# Reading the interface between a nanobody and an ArsR-family regulator

Target sequence: MEKIAVVFQSLDDVTRLRILALLLKESELCVCDLVAVLQLPQSTVSRHLSLLKNSGWLTDRRHGLWIYYSINRSLAPVQQFLVPVLVNFVSSSQTAKDDLDRLENLSRGNCCA

Starting nanobody sequence: QVQLVESGGGLVQAGGSLRLSCAASGNISSIAAMGWYRQTPGSQRELVATILRLYGDFAGNTNYVDSVKGRFTISGDNAKNTVYLQMSSLKPEDTAVYYCNLWQPSSDGLGLDYYWGQGTQVTVSS

In silico complex, binder last:
């Protein structure tokens, strides 16, 4: 029961939903690109990324000086069944579409190079 | 308008193996949850194994009910839109109708679609 509550608590935030929507479209993003797209302070974005990692939604890897995040390849069953819900209701929202447009217009790699 | 077709069921002795296939055709999303369920007469369908399709690929996001861990393996073939259930060390308790399921966003973005196959019988004799 406690693990399920942690999963739902992780989704109770607009910034975390925006991050998930981006990573459900792009298989991997660096923290720099996420900061630029979300238009939030890096400390704020990093805290939300850590919360999503600790709840099992994301994994990270280091490459040079930069950290890249992706959807965990070992999601719990409740998370697996929530992914189509998030895609349908969150990723299709205007906020998520605007975020994705900013990502596509960003000169990717410059921030994390 | 997805169709799911299961195959590979049959009669097998305890300790034996079977491989079930679930071929999906139609408008399949790049993101979908798929799985195998089983049902005995008089009971509700029980989840057996799940696999998540992300970015158009079946890439390792699997889960199993405890009673089949170590004996069953779910996998997918991206090119064929087919999910497999490799069943090993079969027991009489595994006797059931096995159903494939797909759960995905609708193509119009306004809802969720779920689909079931017709089922395939697995019978494990002692």
């Amino acid at each position: 029961m406690e693990k399920i509550a942690v999963v739902f608590q992780s989704l109770d935030d607009v910034t975390r939903l925006r991050i998930l929507a981006l990573l459900l479209k792009e298989s991997e993003l660096c923290v720099c690109d996420l900061v630029a797209v979300l238009q939030l302070p890096q400390s704020t974005v990093s805290r939300h990324l850590s919360l999503l990692k600790n709840s099992g939604w994301l994994t990270d890897r280091r490459h040079g000086l930069w950290i890249y995040y992706s959807i965990n390849r070992s999601l719990a069953p409740v998370q697996q069944f929530l992914v189509p819900v998030l895609v349908n209701f969150v990723s299709s929202s205007q906020t998520a579409k605007d975020d994705l447009d900013r990502l596509e217009n960003l000169s990717r790699g410059n921030c994390c190079a | 308008q997805v169709q799911l077709v299961e195959s590979g069921g049959g009669l097998v002795q305890a300790g034996g193996s079977l491989r079930l296939s679930c071929a999906a055709s139609g408008n399949i999303s790049s993101i979908a949850a798929m799985g195998w369920y089983r049902q005995t007469p008089g009971s509700q369908r029980e989840l057996v194994a799940t696999i998540l399709r992300l970015y158009g690929d079946f890439a390792g996001n699997t889960n199993y009910v405890d009673s089949v861990k170590g004996r069953f393996t779910i996998s997918g073939d991206n090119a064929k839109n087919t999910v497999y259930l490799q069943m090993s060390s079969l027991k009489p308790e595994d006797t059931a109708v096995y159903y494939c399921n797909l759960w995905q966003p609708s193509s119009d973005g306004l809802g969720l679609d779920y689909y079931w196959g017709q089922g395939t019988q697995v019978t494990v004799s002692s």

The target is an ArsR-family helix-turn-helix transcriptional regulator from Geobacteraceae, or possibly one domain of it. The site centres on the target helix running from Pro77 to Asn88, flanked by target residues Ile71 to Ala76 and Leu23 to Ser27. The binder, a 126-residue nanobody, meets it with its three binding loops (CDR1, CDR2 and CDR3) and some framework. All structures and binding effects here are computed estimates that only experiments could confirm.

Numbering is sequential along each chain and follows no antibody scheme. Every substitution is in the binder, and target residues are labelled as such. Each variant is built on, and compared with, the incumbent, meaning the best design so far.

## The central helix and the loop before it

Q: Might the variant with tyrosine in place of both Ala33 and Leu112 be expected to bind the target more poorly?

A: Yes, poorer binding is expected, and the starting design remains the incumbent. Ala33 rests against target Phe81, and Leu112 against target Pro84, Val85 and Asn88. A large ring with a polar tip may fit badly at either place, but the variant cannot be positioned reliably enough to tell.

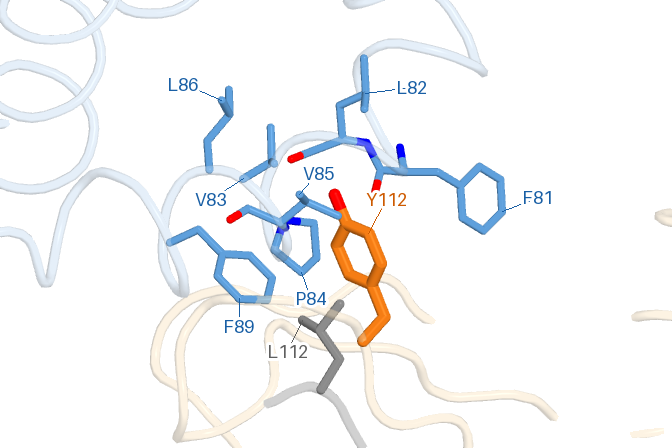
Tyrosine (orange) in place of Leu112 (gray), with the variant laid onto the earlier design's pose and target residues including Pro84, Val85 and Phe89 in blue. Dashes in these pictures mark polar contacts in a single prediction; some don't hold up in repeat predictions, and the text doesn't count them.

Q: How do proline in place of Ala59 and tyrosine in place of Leu110 alter the way the binder recognises the target?

A: Predicted recognition is about the same, and neither substitution is kept. The backbone of Ala59 hydrogen-bonds to target Arg73, while Leu110 only grazes target Asn88. Whether these contacts survive is unknown, because the variant's placement is uncertain.

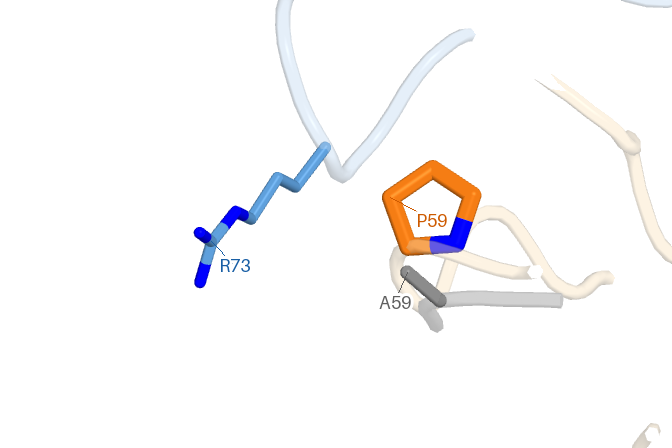
Proline in place of Ala59, beside target Arg73.

Q: Up, down, or flat: how does the variant with leucine in place of Ala33 and phenylalanine in place of Gly111 affect binding?

A: Up, by a large predicted margin, making this the new incumbent. Leu33 keeps alanine's contact with target Phe81 and also reaches target Gln80, while Phe111 keeps glycine's backbone hydrogen bond to target Asn88. Binder Asn63 gains packing against target Gln80, and binder Asn61 loses its bond to the backbone of target Leu75. Leucine plausibly fills spare room, although the substitutions cannot be credited separately.

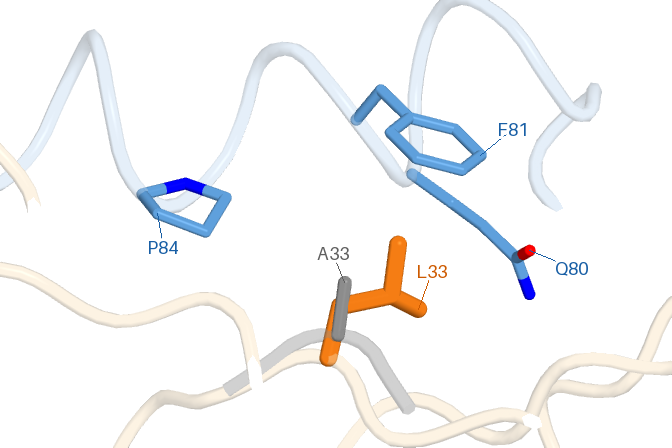
Leucine in place of Ala33, with target Gln80, Phe81 and Pro84.

Q: Rate lysine in place of Leu54 together with tyrosine in place of Trp103: helps, hurts, or neutral?

A: Hurts, severely in the prediction, so the incumbent stays. Leu54 lies against target Ile71. Trp103 covers target Phe81 and Pro84 and hydrogen-bonds to the backbone of the former. Tyrosine may be unable to do both jobs, and lysine brings charge to a nonpolar contact, but no dependable structure supports either explanation.

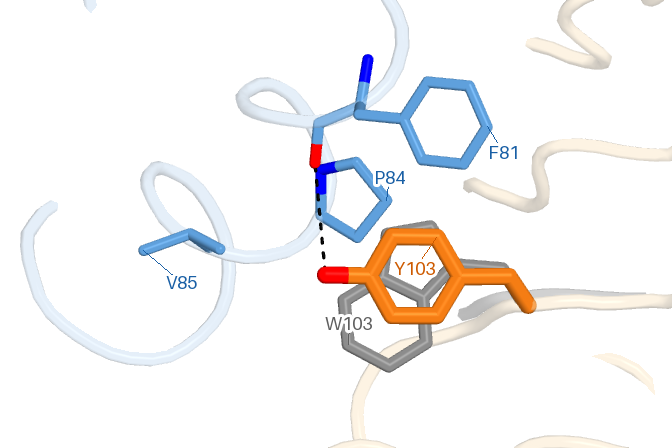
Tyrosine in place of Trp103, with target Phe81, Pro84 and Val85.

Q: How is the thermodynamic favourability of binding affected by phenylalanine in place of Leu33 and valine in place of Leu52?

A: It is predicted to fall steeply, and the variant is dropped. Leu33 meets target Gln80 and Phe81, and Leu52 meets target Val83. A rigid ring could crowd the first spot, and valine could fall short of the second. Both ideas are conjecture, as the variant settles into no trustworthy arrangement.

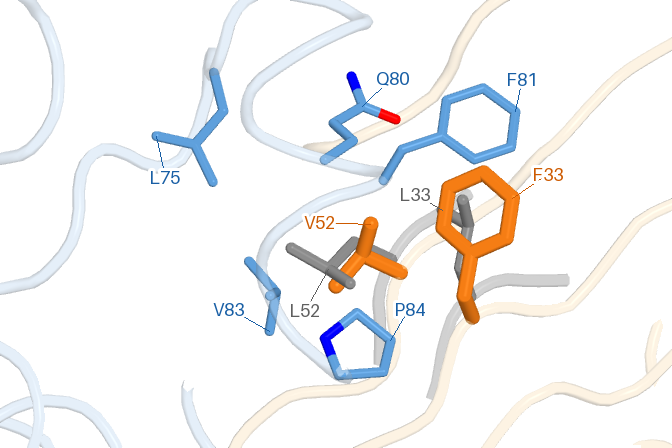
Phenylalanine in place of Leu33 and valine in place of Leu52, near target Gln80, Phe81 and Val83.

## The flanks at target Leu23 and Asn88

Q: Might the variant with leucine in place of Tyr55 and phenylalanine in place of Leu112 be expected to bind more poorly?

A: Yes, far poorer binding is expected, and the incumbent stands. Tyr55 hydrogen-bonds to the backbone of target Leu23 and lies along target Leu24 to Ser27. Leucine has no hydroxyl and touches only target Lys25 and Ser27. Phe112 retains its predecessor's contacts and adds target Phe89, so suspicion falls mainly on position 55.

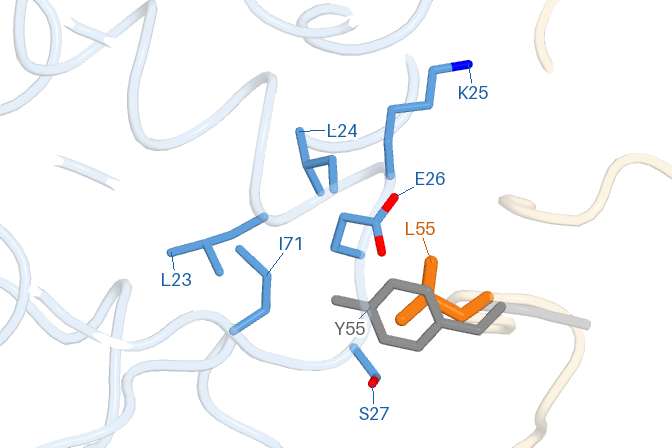
Leucine in place of Tyr55, with target Leu23 to Ser27 and Ile71.

Q: How do histidine in place of Pro105 and glutamine in place of Phe111 alter recognition of the target?

A: Modelled recognition is essentially unchanged, and neither is carried forward. His105 keeps proline's contacts with target Val87 and Asn88 but misses target Pro84. Gln111 merely brushes target Asn88, without the earlier backbone bond. This suggests that neither that bond nor the ring at position 111 is essential, unless histidine compensates.

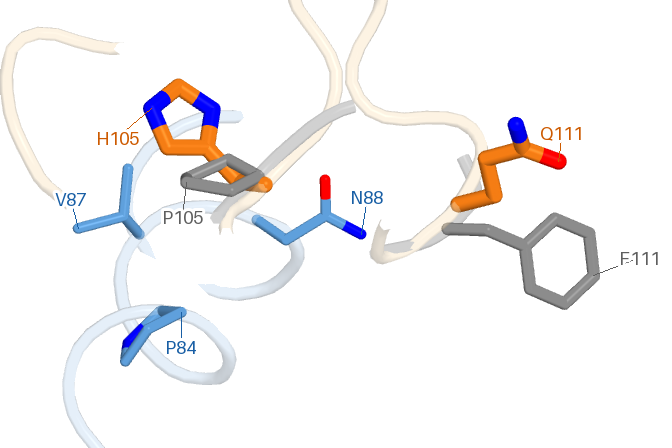
Histidine in place of Pro105 and glutamine in place of Phe111, with target Pro84, Val87 and Asn88.

Q: Up, down, or flat: where does binding go with proline in place of Gly109 and valine in place of Leu112?

A: Flat, as computed, so the incumbent stays. Gly109 hardly reaches target Asn88, whereas Pro109 forms a backbone hydrogen bond to it. Val112, though smaller than leucine, still meets target Pro84, Val85 and Asn88. An added bond need not bring a net gain, perhaps because it replaces bonds to water.

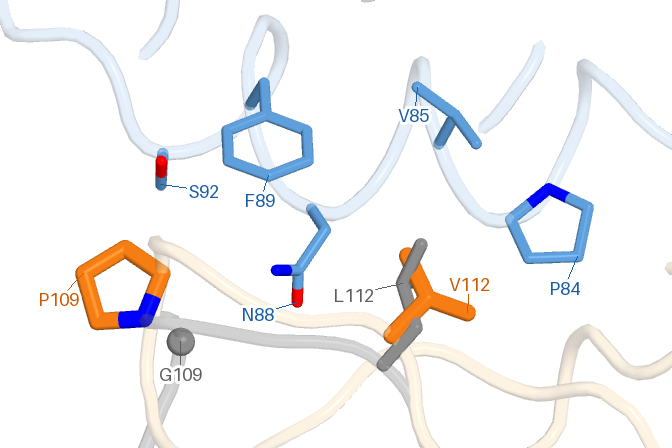
Valine in place of Leu112 and proline in place of Gly109, near target Pro84, Val85 and Asn88.

## Around target Phe81 and Arg73

Q: Rate asparagine in place of Leu33 together with leucine in place of Pro105: helps, hurts, or neutral?

A: Hurts, with a large predicted loss, and both are discarded. Leu33 sits against target Gln80 and Phe81, and Pro105 against target Pro84, Val87 and Asn88. A polar amide may suit the aromatic surface poorly, and removing proline may loosen CDR3. The variant's own contacts are too uncertain to read.

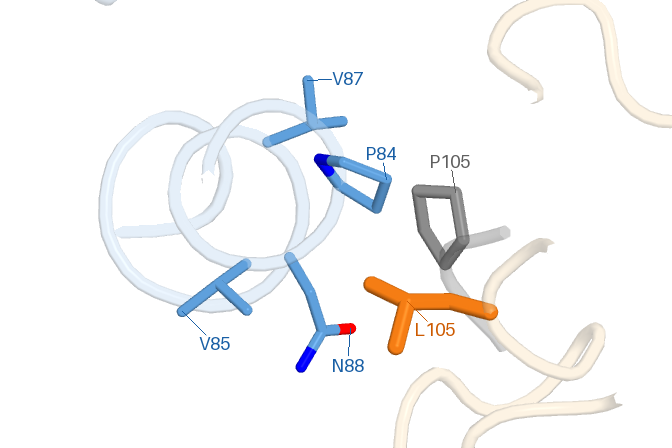
Leucine in place of Pro105, with target Pro84, Val85, Val87 and Asn88.

Q: How is the thermodynamic favourability of binding affected by arginine in place of Trp103 and histidine in place of Phe111?

A: It is expected to go down, leaving the incumbent in place. Arg103 still touches target Phe81 but loses tryptophan's hydrogen bond to that residue's backbone and its packing against target Pro84. His111 preserves the backbone bond to target Asn88. The likelier cause is that a flexible, charged chain cannot replace tryptophan's broad ring.

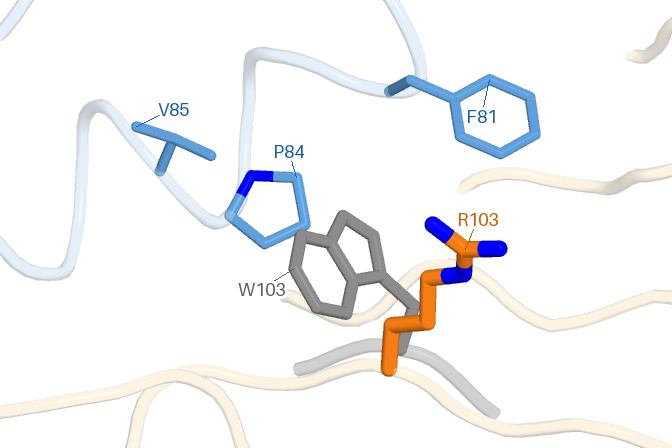
Arginine in place of Trp103, with target Phe81, Pro84 and Val85.

Q: Might the variant with aspartate in place of Ala59 and histidine in place of Leu110 be expected to bind more poorly?

A: No; it is predicted to bind better and becomes the incumbent. Asp59 keeps the backbone hydrogen bond to target Arg73 and adds a salt bridge to its positive side chain. His110, like leucine, only skims target Asn88 and Phe89. The charge pair is the probable explanation, though it is not tested alone.

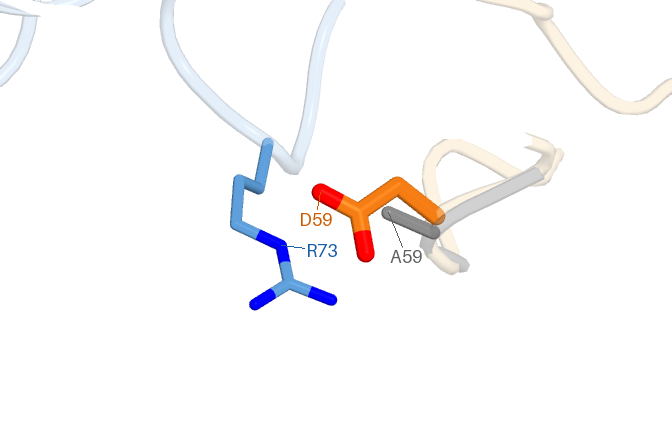
Aspartate in place of Ala59, beside target Arg73.

## The patch around target Leu24

Q: How do tryptophan in place of Ile31 and serine in place of Asp108 alter the way the binder recognises the target?

A: Predicted recognition improves, and both join the incumbent. Ile31 touches target Leu24 and Val87. Trp31 also covers target Lys25 and Val83 and hydrogen-bonds to the backbone of target Leu24. Position 108 makes no lasting contact before or after, so the larger ring seems the likelier contributor.

Elsewhere, binder Leu52 gains contact with target Gln80, and binder Asn61 gains a bond to the backbone of target Arg73 while leaving target Leu75. Binder Tyr55 loses contact with target Lys25, and binder Asp59 loses its backbone bond to target Arg73.

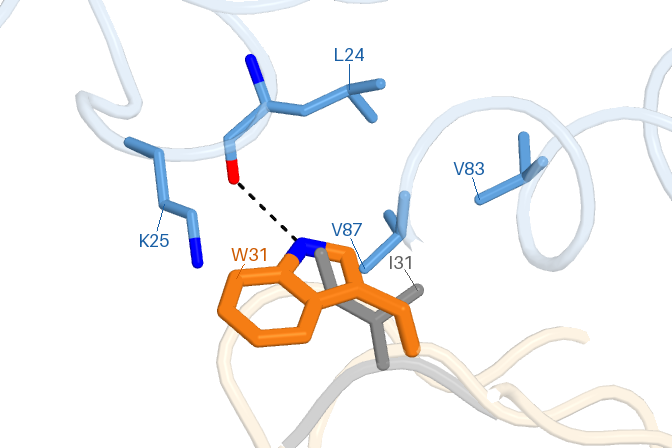
Tryptophan in place of Ile31, with target Leu24, Lys25, Val83 and Val87.

Q: Up, down, or flat: how do isoleucine in place of Leu52 and leucine in place of Tyr55 affect binding?

A: Down, sharply in the prediction, and neither is kept. Ile52 meets target Gln80 and Val83 as leucine does. Leu55 loses the bond to the backbone of target Leu23 and trades target Leu24 for Lys25. Binder Trp103 also stops packing against target Phe81, while binder Asn61 regains target Leu75. The missing tyrosine is again suspect, but isoleucine's different branching could contribute.

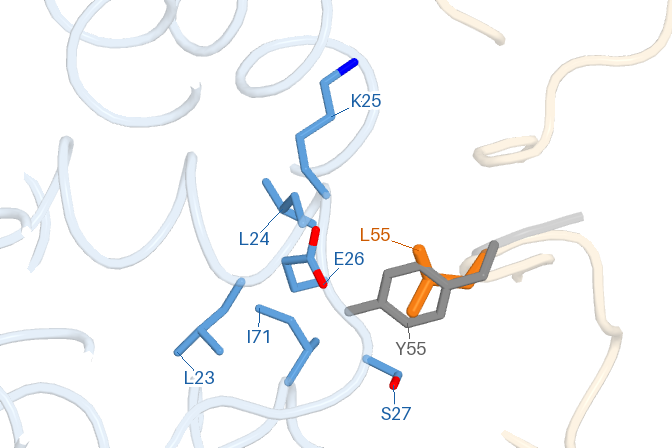
Leucine in place of Tyr55, near target Leu23, Leu24, Lys25 and Ser27.

Q: Rate valine in place of Leu54 together with serine in place of Tyr55: helps, hurts, or neutral?

A: Hurts; computed binding is far worse, and the incumbent holds. Val54 gives up leucine's faint contacts with target Leu24, Ile71 and Val83. Ser55 just grazes target Leu24, losing tyrosine's bond to target Leu23 and contact with target Ser27, although binder Asn61 regains target Leu75. A hydroxyl apparently does little here without the ring that gives it reach.

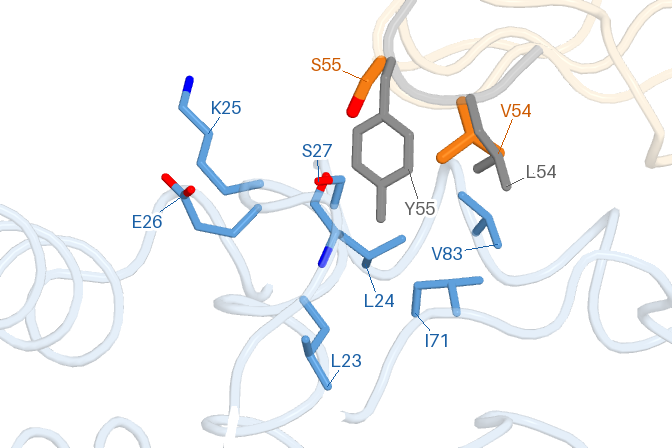
Serine in place of Tyr55 and valine in place of Leu54, with target Leu23 to Ser27, Ile71 and Val83.

## The surface of target Gln80 and Phe81

Q: How is the thermodynamic favourability of binding affected by aspartate in place of Leu33 and isoleucine in place of Leu52?

A: It is predicted to drop greatly, so the variant is set aside. Leu33 contacts target Gln80 and Phe81, and Leu52 contacts target Gln80 and Val83. Burying aspartate's charge there would probably be costly, but no credible complex emerges to show it.

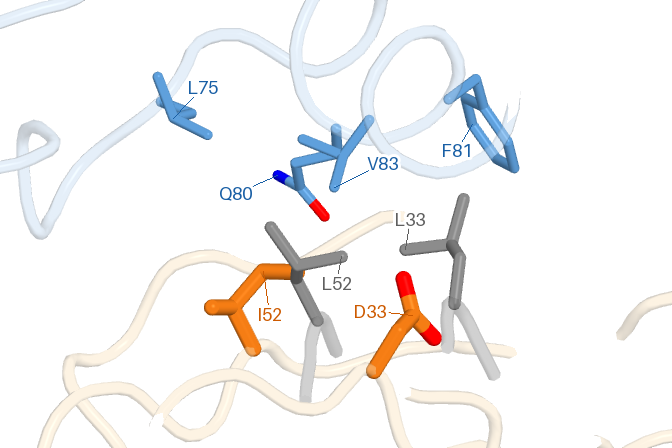
Aspartate in place of Leu33 and isoleucine in place of Leu52, with target Leu75, Gln80, Phe81 and Val83.

Q: Might the variant with alanine in place of Leu33 and leucine in place of His110 be expected to bind more poorly?

A: Yes, far poorer binding is expected, and the incumbent stays. Ala33 keeps target Phe81 but loses target Gln80, which also loses a hydrogen bond from binder Asn61 and packing from binder Asn63. Position 110 remains marginal, and binder Leu112 gains target Phe89. Although both positions revert together, the pattern suggests that Leu33 supports the contacts around target Gln80.

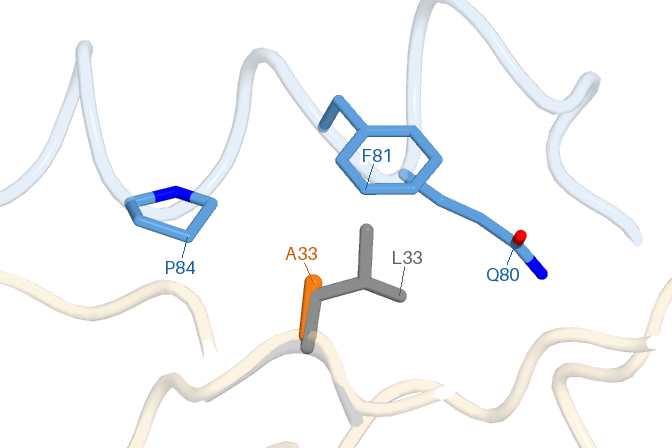
Alanine in place of Leu33, with target Gln80, Phe81 and Pro84.

## The whole interface

The best design overall: QVQLVESGGGLVQAGGSLRLSCAASGNISSWALMGWYRQTPGSQRELVATILRLYGDFDGNTNYVDSVKGRFTISGDNAKNTVYLQMSSLKPEDTAVYYCNLWQPSSSGHFLDYYWGQGTQVTVSS

It differs from the start by Trp31, Leu33, Asp59, Ser108, His110 and Phe111. It is predicted to bind far better, and its interface is modelled with confidence.

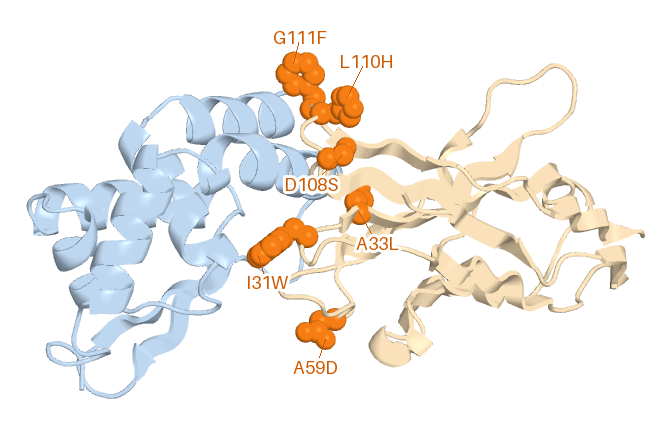
The final complex, with the target pale blue, the binder pale orange and the side chains that differ from the start as orange spheres.

The predictions favour a medium-sized aliphatic side chain at binder position 33, against target Gln80 and Phe81. They also favour large aromatics that both pack and hydrogen-bond to the target's backbone: Trp31 at target Leu24, Tyr55 at target Leu23 and Trp103 at target Phe81. Binder Leu52 and Leu112 add nonpolar packing along the helix, while binder Thr50, Asn61 and Asn63, never varied, hydrogen-bond to target Gln80.

An acidic residue at position 59 may help near target Arg73, though its salt bridge is not among the final design's main contacts. Binder positions 108 to 111 appear more tolerant. Since substitutions always come in pairs, each preference is an inference. With that caution, the predictions favour avoiding tiny, aromatic, polar or charged replacements for Leu33, shorter replacements for Tyr55, and tyrosine or arginine in place of Trp103.